# Refining a minibinder against a class IV adenylate cyclase

A tyrosine sits on a β-strand of a class IV adenylate cyclase from Flavobacteriaceae, offering a broad ring for packing and a hydroxyl for hydrogen bonding. A 65-residue minibinder was modelled against the surface around it.

Target sequence: MYEVELTAIVKNKAEVLKKLAEYAKKPAHKVIYDDLYFDKNNELDERDCELRLRKKTFPASGKMTHWLTLKEAPFDQKTRSKPEFETEITDFESTQAIFKGLGYTLDIRYNKNCQFFYVTYREIQIEISLVELPELTETFIEIETQTEQLNQTDALFKILYTFLEEIGISPNDLTTIQYQDAVRESRKENN

Starting binder: MTEERLRELSDEDPIGFNYVNEAVLDGEEGLVDLVLAIFPDLSREEAEEVIAALEKAPPPFARRR

Backbone model:
Amino acid sequence: MYEVELTAIVKNKAEVLKKLAEYAKKPAHKVIYDDLYFDKNNELDERDCELRLRKKTFPASGKMTHWLTLKEAPFDQKTRSKPEFETEITDFESTQAIFKGLGYTLDIRYNKNCQFFYVTYREIQIEISLVELPELTETFIEIETQTEQLNQTDALFKILYTFLEEIGISPNDLTTIQYQDAVRESRKENN
Amino acid sequence: MTEERLRELSDEDPIGFNYVNEAVLDGEEGLVDLVLAIFPDLSREEAEEVIAALEKAPPPFARRR
Repeated sequence: MYEVELTAIVKNKAEVLKKLAEYAKKPAHKVIYDDLYFDKNNELDERDCELRLRKKTFPASGKMTHWLTLKEAPFDQKTRSKPEFETEITDFESTQAIFKGLGYTLDIRYNKNCQFFYVTYREIQIEISLVELPELTETFIEIETQTEQLNQTDALFKILYTFLEEIGISPNDLTTIQYQDAVRESRKENN
Repeated sequence: MTEERLRELSDEDPIGFNYVNEAVLDGEEGLVDLVLAIFPDLSREEAEEVIAALEKAPPPFARRR
């Protein structure tokens, strides 16, 4: 499974939300993530791997779930698709203690407020995430589709570029920034 | 609803299936209509079975990213 994904900065949130409402079949799902990333002497970062404990809150119901995720190095250079192994956990504190016992330490922790949309556009299914981090001023949009066929990925990228323009996102606002890096940079500036 | 059938739905539309699973976890209203909007070939009874199955346990293949 290849993930075809673009990220952009949202200059006009109200306009983008209005246009998304014209395409989306249902109102957005809202989720709050509290993400804790662990590493051991940079070993995971050097291999482009991620070990995460996630607290997922659904603000509408107040329900909370907890997740353990391992993302391994990308298996595809063009799409940067990464294998993901994920399970729900019942004891967050014990899991964190296990990692500490294995020599892992907390590398970074931050929150994301996400709104998810589902769209069918030009015969493909698109997942849309409007992402806001309390520590950052920018609003981000992530759009993603999937294919089993590598030779279809270039055509899918073109469709995603076109969709972004239709919802008011300029190609100049595309970004490859990693949220972890943006958070670290923000924390340095606030010294 | 069998795990095999859920996997077939997820393979057909992984993005739509994940969206349904998230809506079930949130406890949203109108879940049957949502399932039928994403998987229009299902009957209402089958849509109810999908929702009930997802409420019992999230399948391991429902999470993407």

The tyrosine, target Tyr118, lay against binder Asp13, Ile15, Tyr19 and Ile38. Each round added mutations to the best design so far, called the template. All structures were computed, and every effect came from comparing predicted interfaces rather than from measurement.

## Round 1: S10A, Y19F and L54F

Binder Tyr19, in helix 2, packed against target His29, Phe116, Phe117 and Tyr118 and hydrogen-bonded to the Pro27 backbone. Binder Ser10 and Leu54 had no lasting target contact.

Predicted binding strength for the variant seemed higher than for the starting design, and it became the template. Phe19 kept the packing without the hydrogen bond, while Ala10 and Phe54 stayed clear of the target. Binder Glu22 also gained contacts with target His29 and Phe58. A plain ring may suit this aromatic patch, though the mutations could not be credited separately.

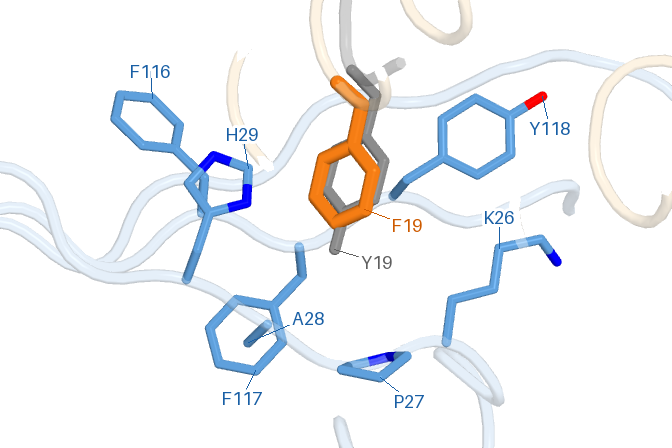
Y19F beside target His29, Phe116, Phe117 and Tyr118, with the old side chain gray, the new one orange and target residues blue. The close-ups each come from a single predicted structure, whose polar contacts are dashed; only those that persist from model to model count as bonds in the text.

## Round 2: F19N and E22F

Binder Phe19 filled the aromatic patch. One turn along, Glu22 formed a salt bridge with target Lys56, hydrogen-bonded to His29 and packed against Phe58.

With these mutations, the model suggested, the binder might well bind far less avidly. No reliable pose emerged. Losing both a packed ring and a charge pair was a plausible cause.

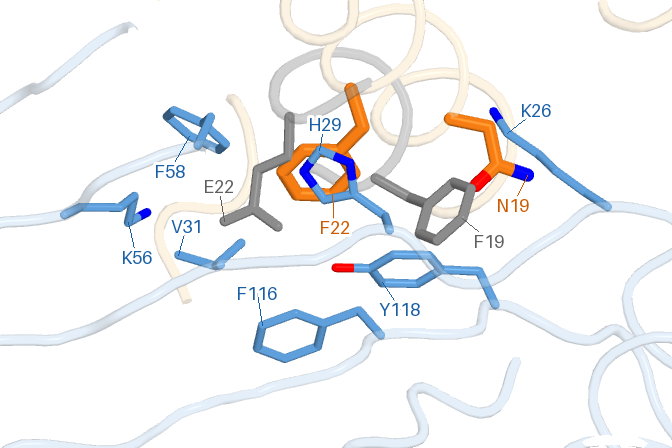
F19N and E22F with target His29, Lys56, Phe58 and Tyr118.

## Round 3: I15E, L34I and F54I

Binder Ile15, in helix 2, rested on target Tyr118, Gln125 and Glu127. Leu34, in helix 3, touched target Lys26, and binder Phe54 made no steady contact.

The likely effect was much weaker predicted binding, and the binder could not be placed with confidence. Glu15 would put a negative charge near target Glu127, which may have been the main problem.

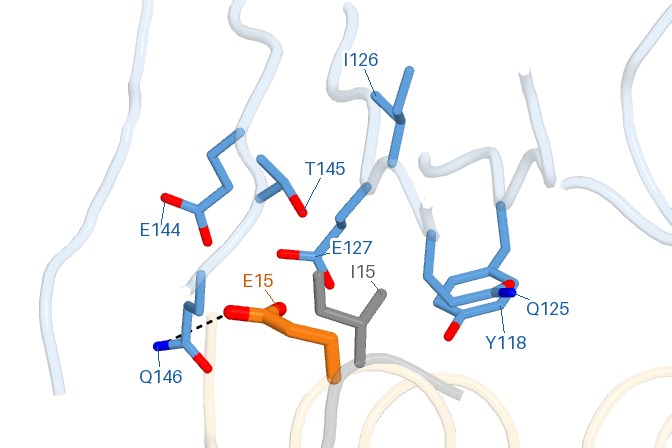
I15E with target Tyr118, Gln125 and Glu127.

## Round 4: I38H, R63D and R64F

Binder Ile38, in helix 3, packed against target Lys26 and Tyr118. In the binder's tail, Arg63 grazed target Glu86 and Gln146, and Arg64 leaned on Glu86.

Computed binding strength seemed far lower than for the template. His38 kept only Tyr118, Phe64 brushed Gln146, and Asp63 sat near the like-charged target Glu86. Binder Arg65 also lost its salt bridge to target Glu144. Charge repulsion and poorer packing may both have contributed.

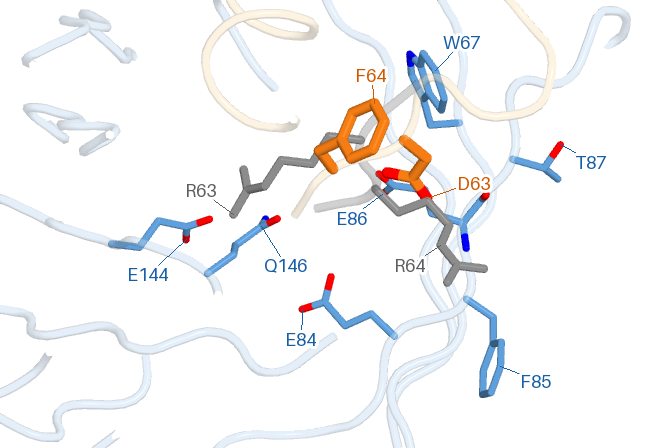
R63D and R64F with target Glu86, Glu144 and Gln146.

## Round 5: R63Q and R64D

These mutations replaced the same tail arginines, both lying near target Glu86.

The modelled binder might well bind just as before, so the template was kept. Gln63 still grazed Glu86 and Gln146. Asp64 formed salt bridges with target Arg54 and Lys56, packed against Trp67 and made a backbone hydrogen bond to Glu86, whose negative charge was nevertheless close. Attraction and repulsion may have cancelled, and neither arginine appeared essential.

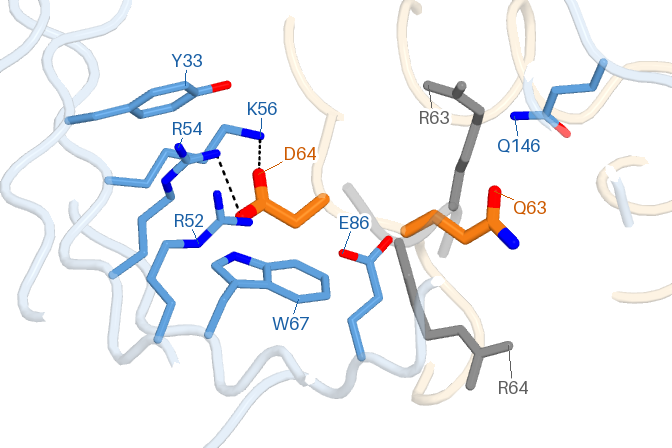
R63Q and R64D with target Arg54, Lys56, Trp67 and Glu86, the old binder laid onto the new pose.

## Round 6: E22S, E28L and R65N

Binder Glu22 paired with target Lys56, and the loop residue Glu28 skimmed target Pro27, Ala28 and His29. Binder Arg65 formed salt bridges with target Glu127 and Glu144 and a backbone hydrogen bond to Arg52.

The predicted effect was that binding got weaker. Ser22 merely packed against His29, and Asn65 held no lasting contact. Leu28 settled onto Pro27 and His29, but this apparently did not repay the lost salt bridges.

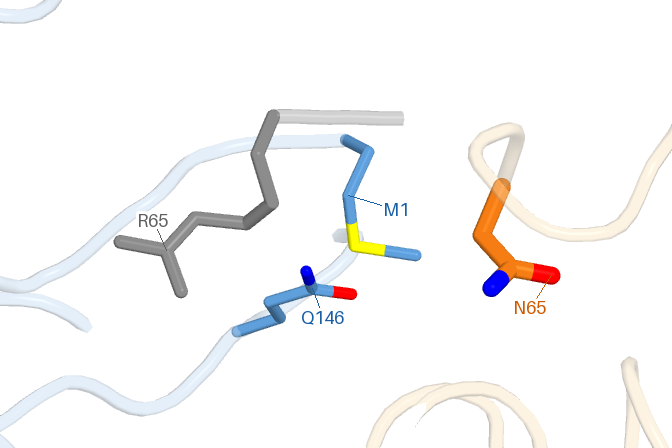
R65N with target Met1 and Gln146, the old binder laid onto the new pose.

## Round 7: D13E and L25S

Binder Asp13, in the loop before helix 2, hydrogen-bonded to target Tyr118 and touched Gln125. Leu25, late in that helix, packed against target Phe58, with a backbone hydrogen bond to Ser61.

Predicted binding strength seemed far below the template's. The longer Glu13 bonded to Gln125 and left Tyr118. Ser25 kept its predecessor's partners and added a hydrogen bond to target Lys63, but offered little nonpolar surface to Phe58. Either change could have been costly.

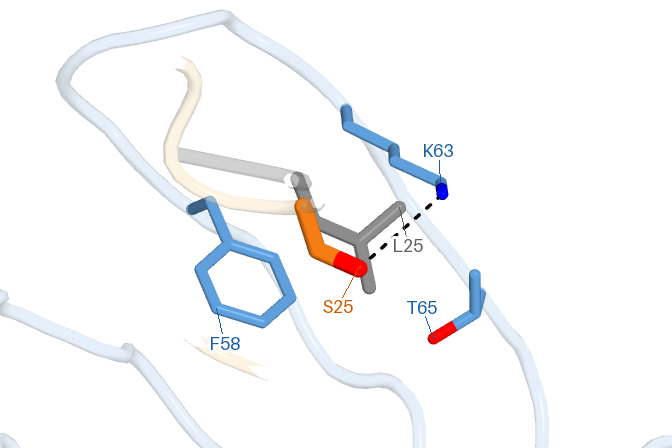
L25S with target Phe58, Lys63 and Thr65.

## Round 8: F19Y, A37L and R65D

Binder Phe19 sat in the aromatic patch, Ala37 in helix 3 just reached target Lys26, and Arg65 paired with target Glu127 and Glu144.

With these mutations, the binder might well bind less avidly, according to the prediction. Tyr19 regained the hydrogen bond to target Pro27 but lost Phe116, and Leu37 touched target Lys25. Asp65 lay near target Glu127, probably turning attraction into repulsion.

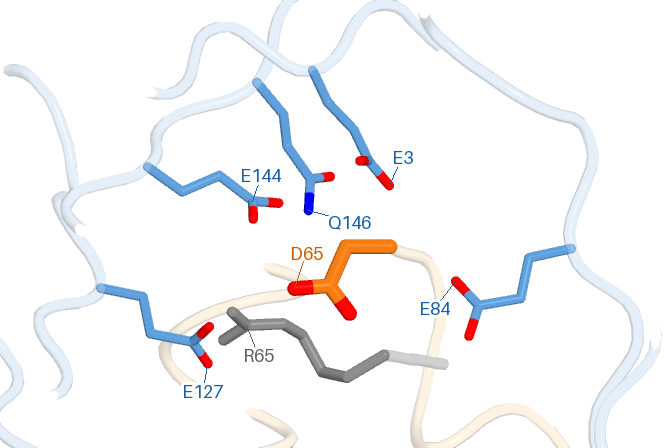
R65D with target Glu127, Glu144 and Gln146, the old binder laid onto the new pose.

## Round 9: E22H and L25V

Binder Glu22 bonded to target His29 and Lys56, and both it and Leu25 packed against target Phe58.

The likely effect was a large drop in computed binding. His22 still touched His29 and Phe58 but made neither the hydrogen bond nor the salt bridge. Val25 packed against Phe58 and target Lys63. As in round 6, the missing carboxylate was a reasonable suspect, though the shorter valine may have shared the blame.

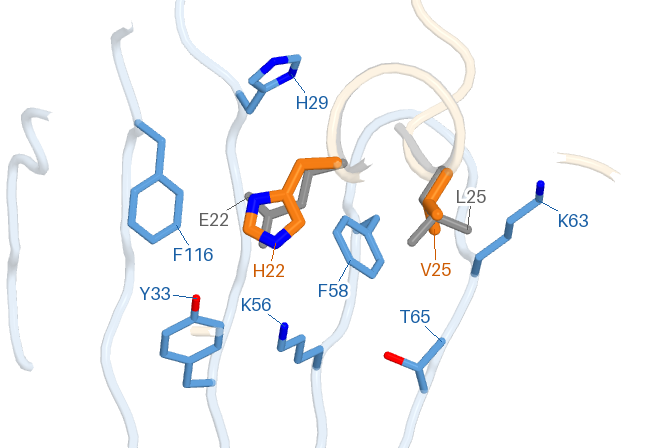
E22H and L25V with target His29, Lys56, Phe58 and Lys63.

## Round 10: F19L and A37I

Binder Phe19 lay among target His29, Phe116, Phe117 and Tyr118, while Ala37 hardly met target Lys26.

Modelled binding strength seemed much lower than for the template, and no dependable pose was found. Leucine is hydrophobic but lacks a flat face, so the patch may need a ring. The bulkier Ile37 could also have interfered.

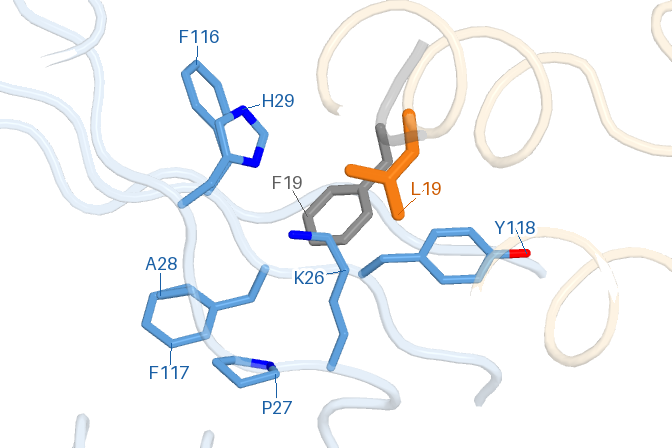
F19L with target His29, Phe116, Phe117 and Tyr118.

## Round 11: D13F and I38E

Both original binder residues touched target Tyr118, Asp13 through a hydrogen bond and Ile38 through packing.

The binder might well bind far less avidly, the model indicated, and its position was left uncertain. Phenylalanine cannot make aspartate's hydrogen bond, and glutamate is a poor substitute for a nonpolar contact, so Tyr118 probably lost support from both.

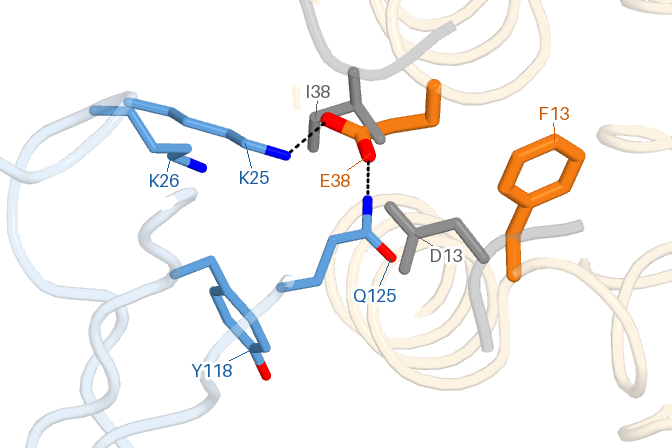
D13F and I38E with target Lys26, Tyr118 and Gln125.

## Round 12: D13W and L25Y

Binder Asp13 bonded to target Tyr118, and Leu25 rested on target Phe58.

The expected effect was weaker binding. Trp13 touched only target Gln125. Tyr25 spread across target Phe58, Lys63 and Thr65, and its backbone hydrogen bond moved from Ser61 to Lys63. The wider contact apparently could not offset losing Tyr118, or was itself an awkward fit.

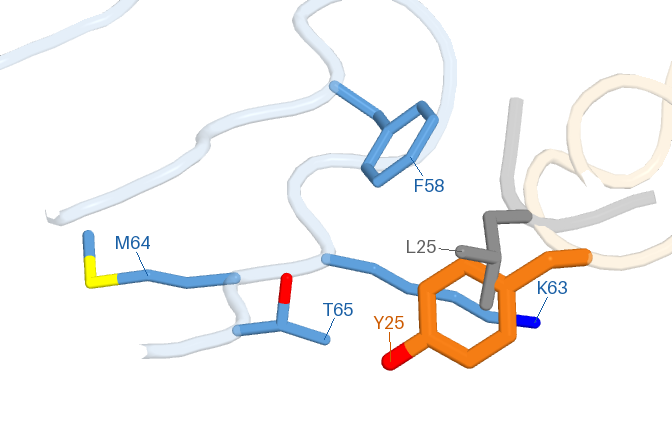
L25Y with target Phe58, Lys63 and Thr65.

## Round 13: P14S and A23N

Both positions lay in helix 2, where binder Pro14 brushed target Gln146 and Ala23 brushed target His29.

Predicted binding strength seemed lower than for the template. Ser14 hydrogen-bonded to Gln146, and Asn23 bonded to His29 and touched target Lys26, while binder Ile38 lost Lys26. The contacts did not readily explain the decline. Proline and alanine may have helped shape the helix.

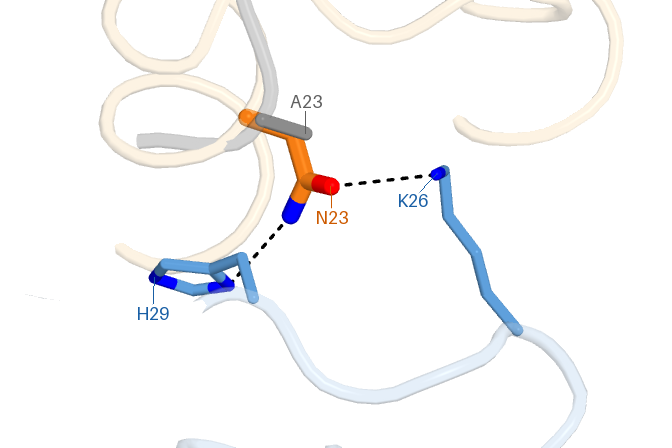
A23N with target Lys26 and His29.

## Round 14: L25I and E28D

Binder Leu25 packed against target Phe58, and Glu28 lightly touched target Pro27, Ala28 and His29.

With these mutations, the modelled binder might well bind more avidly, and it became the template. Ile25 kept Phe58 and the backbone bond to Ser61 and added target Lys63, while Asp28 remained marginal. Binder Ile15 also reached target Gln146. Serine, valine and tyrosine had reached Lys63 too, so any benefit from isoleucine probably lay in its size and shape.

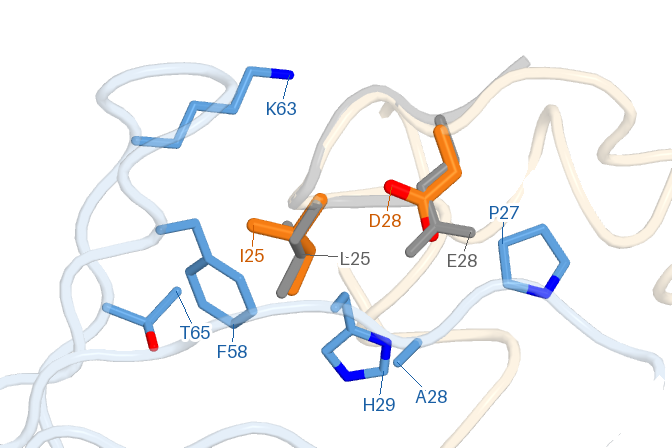
L25I and E28D with target Pro27, His29, Phe58 and Lys63.

## Round 15: D28T and A57H

Binder Asp28 skimmed target Pro27, Ala28 and His29. Ala57, in a binder loop, had no steady target partner.

The likely effect was stronger predicted binding, and this variant became the template. Thr28 packed against Pro27, and binder Ala37 now rested on target Lys26. His57 made no lasting contact. A small, uncharged side chain may suit the proline ring, although an indirect effect of His57 could not be excluded.

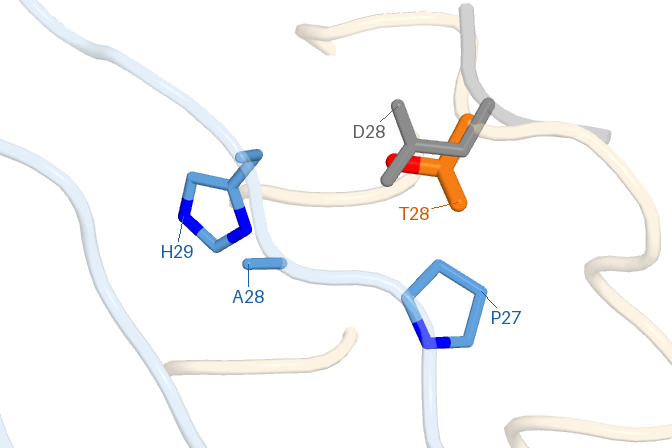
D28T with target Pro27, Ala28 and His29.

## Round 16: I25F and P59I

Binder Ile25 packed against target Phe58 and Lys63, whereas Pro59, in the tail, had no persistent contact.

Computed binding strength seemed far lower than for the template. Phe25 kept Phe58 but exchanged Lys63 for target Thr65, and Ile59 stayed off the target. The ring may have fitted poorly, or removing the proline may have loosened the tail.

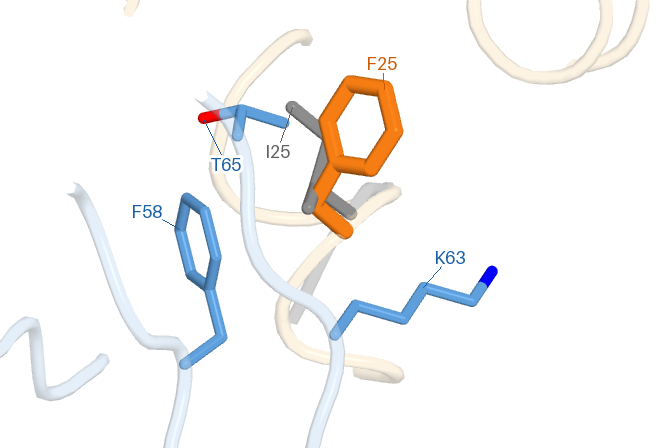
I25F with target Phe58, Lys63 and Thr65.

## Round 17: D13I, I25Y and P59Y

Binder Asp13 hydrogen-bonded to target Tyr118, Ile25 lay against target Phe58 and Lys63, and Pro59 had no steady partner.

With these mutations, the prediction was that the binder might well bind far less avidly. No convincing pose resulted. Losing Asp13, placing a ring at position 25 and replacing Pro59 had each accompanied earlier declines, and any could have contributed here.

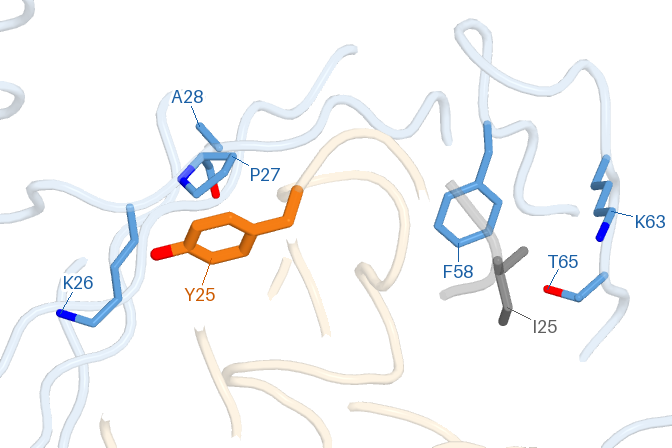
I25Y with target Phe58, Lys63 and Thr65, the variant laid onto the earlier design's pose.

## The final design

The best design came from round 15 and carried S10A, Y19F, L25I, E28T, L54F and A57H. It had a confidently modelled interface and was predicted to bind far better than the starting binder.

Final binder: MTEERLRELADEDPIGFNFVNEAVIDGTEGLVDLVLAIFPDLSREEAEEVIAAFEKHPPPFARRR

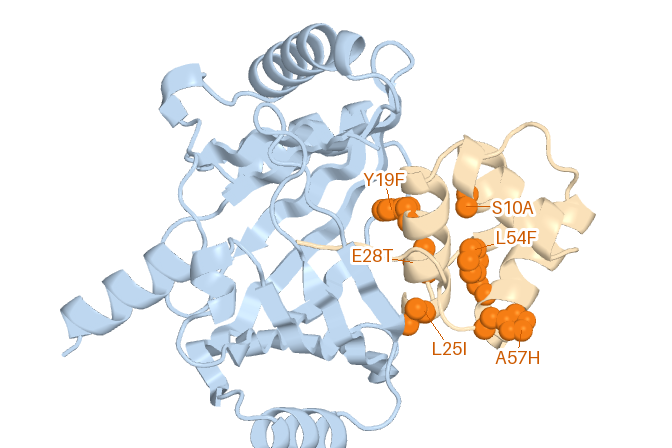
The final complex, with the target pale blue, the binder pale orange and side chains that differ from the start as orange spheres.

## What this target wants

Because mutations always came in groups, these preferences remain inferences. Around target Tyr118, the predictions favored a short hydrogen-bonding aspartate at binder position 13 and nonpolar isoleucines at 15 and 38. They favored phenylalanine at 19 for the aromatic patch, and glutamate at 22 for target Lys56 and His29.

Further along, they favored a medium-sized aliphatic residue at binder position 25, preferably isoleucine, against target Phe58, and threonine at 28 against target Pro27. Binder Leu34 and Ala37 rested on target Lys26. Arginine was preferred at 65, although its acidic partner shifted to target Glu5 in the final model.

The predictions disfavored designs that placed negative charge near target Glu127, lost the ring at binder position 19, broke the bonds made by Asp13 or Glu22, or put small or aromatic residues at 25. Extra hydrogen bonds at the margins did not by themselves signal better predicted binding.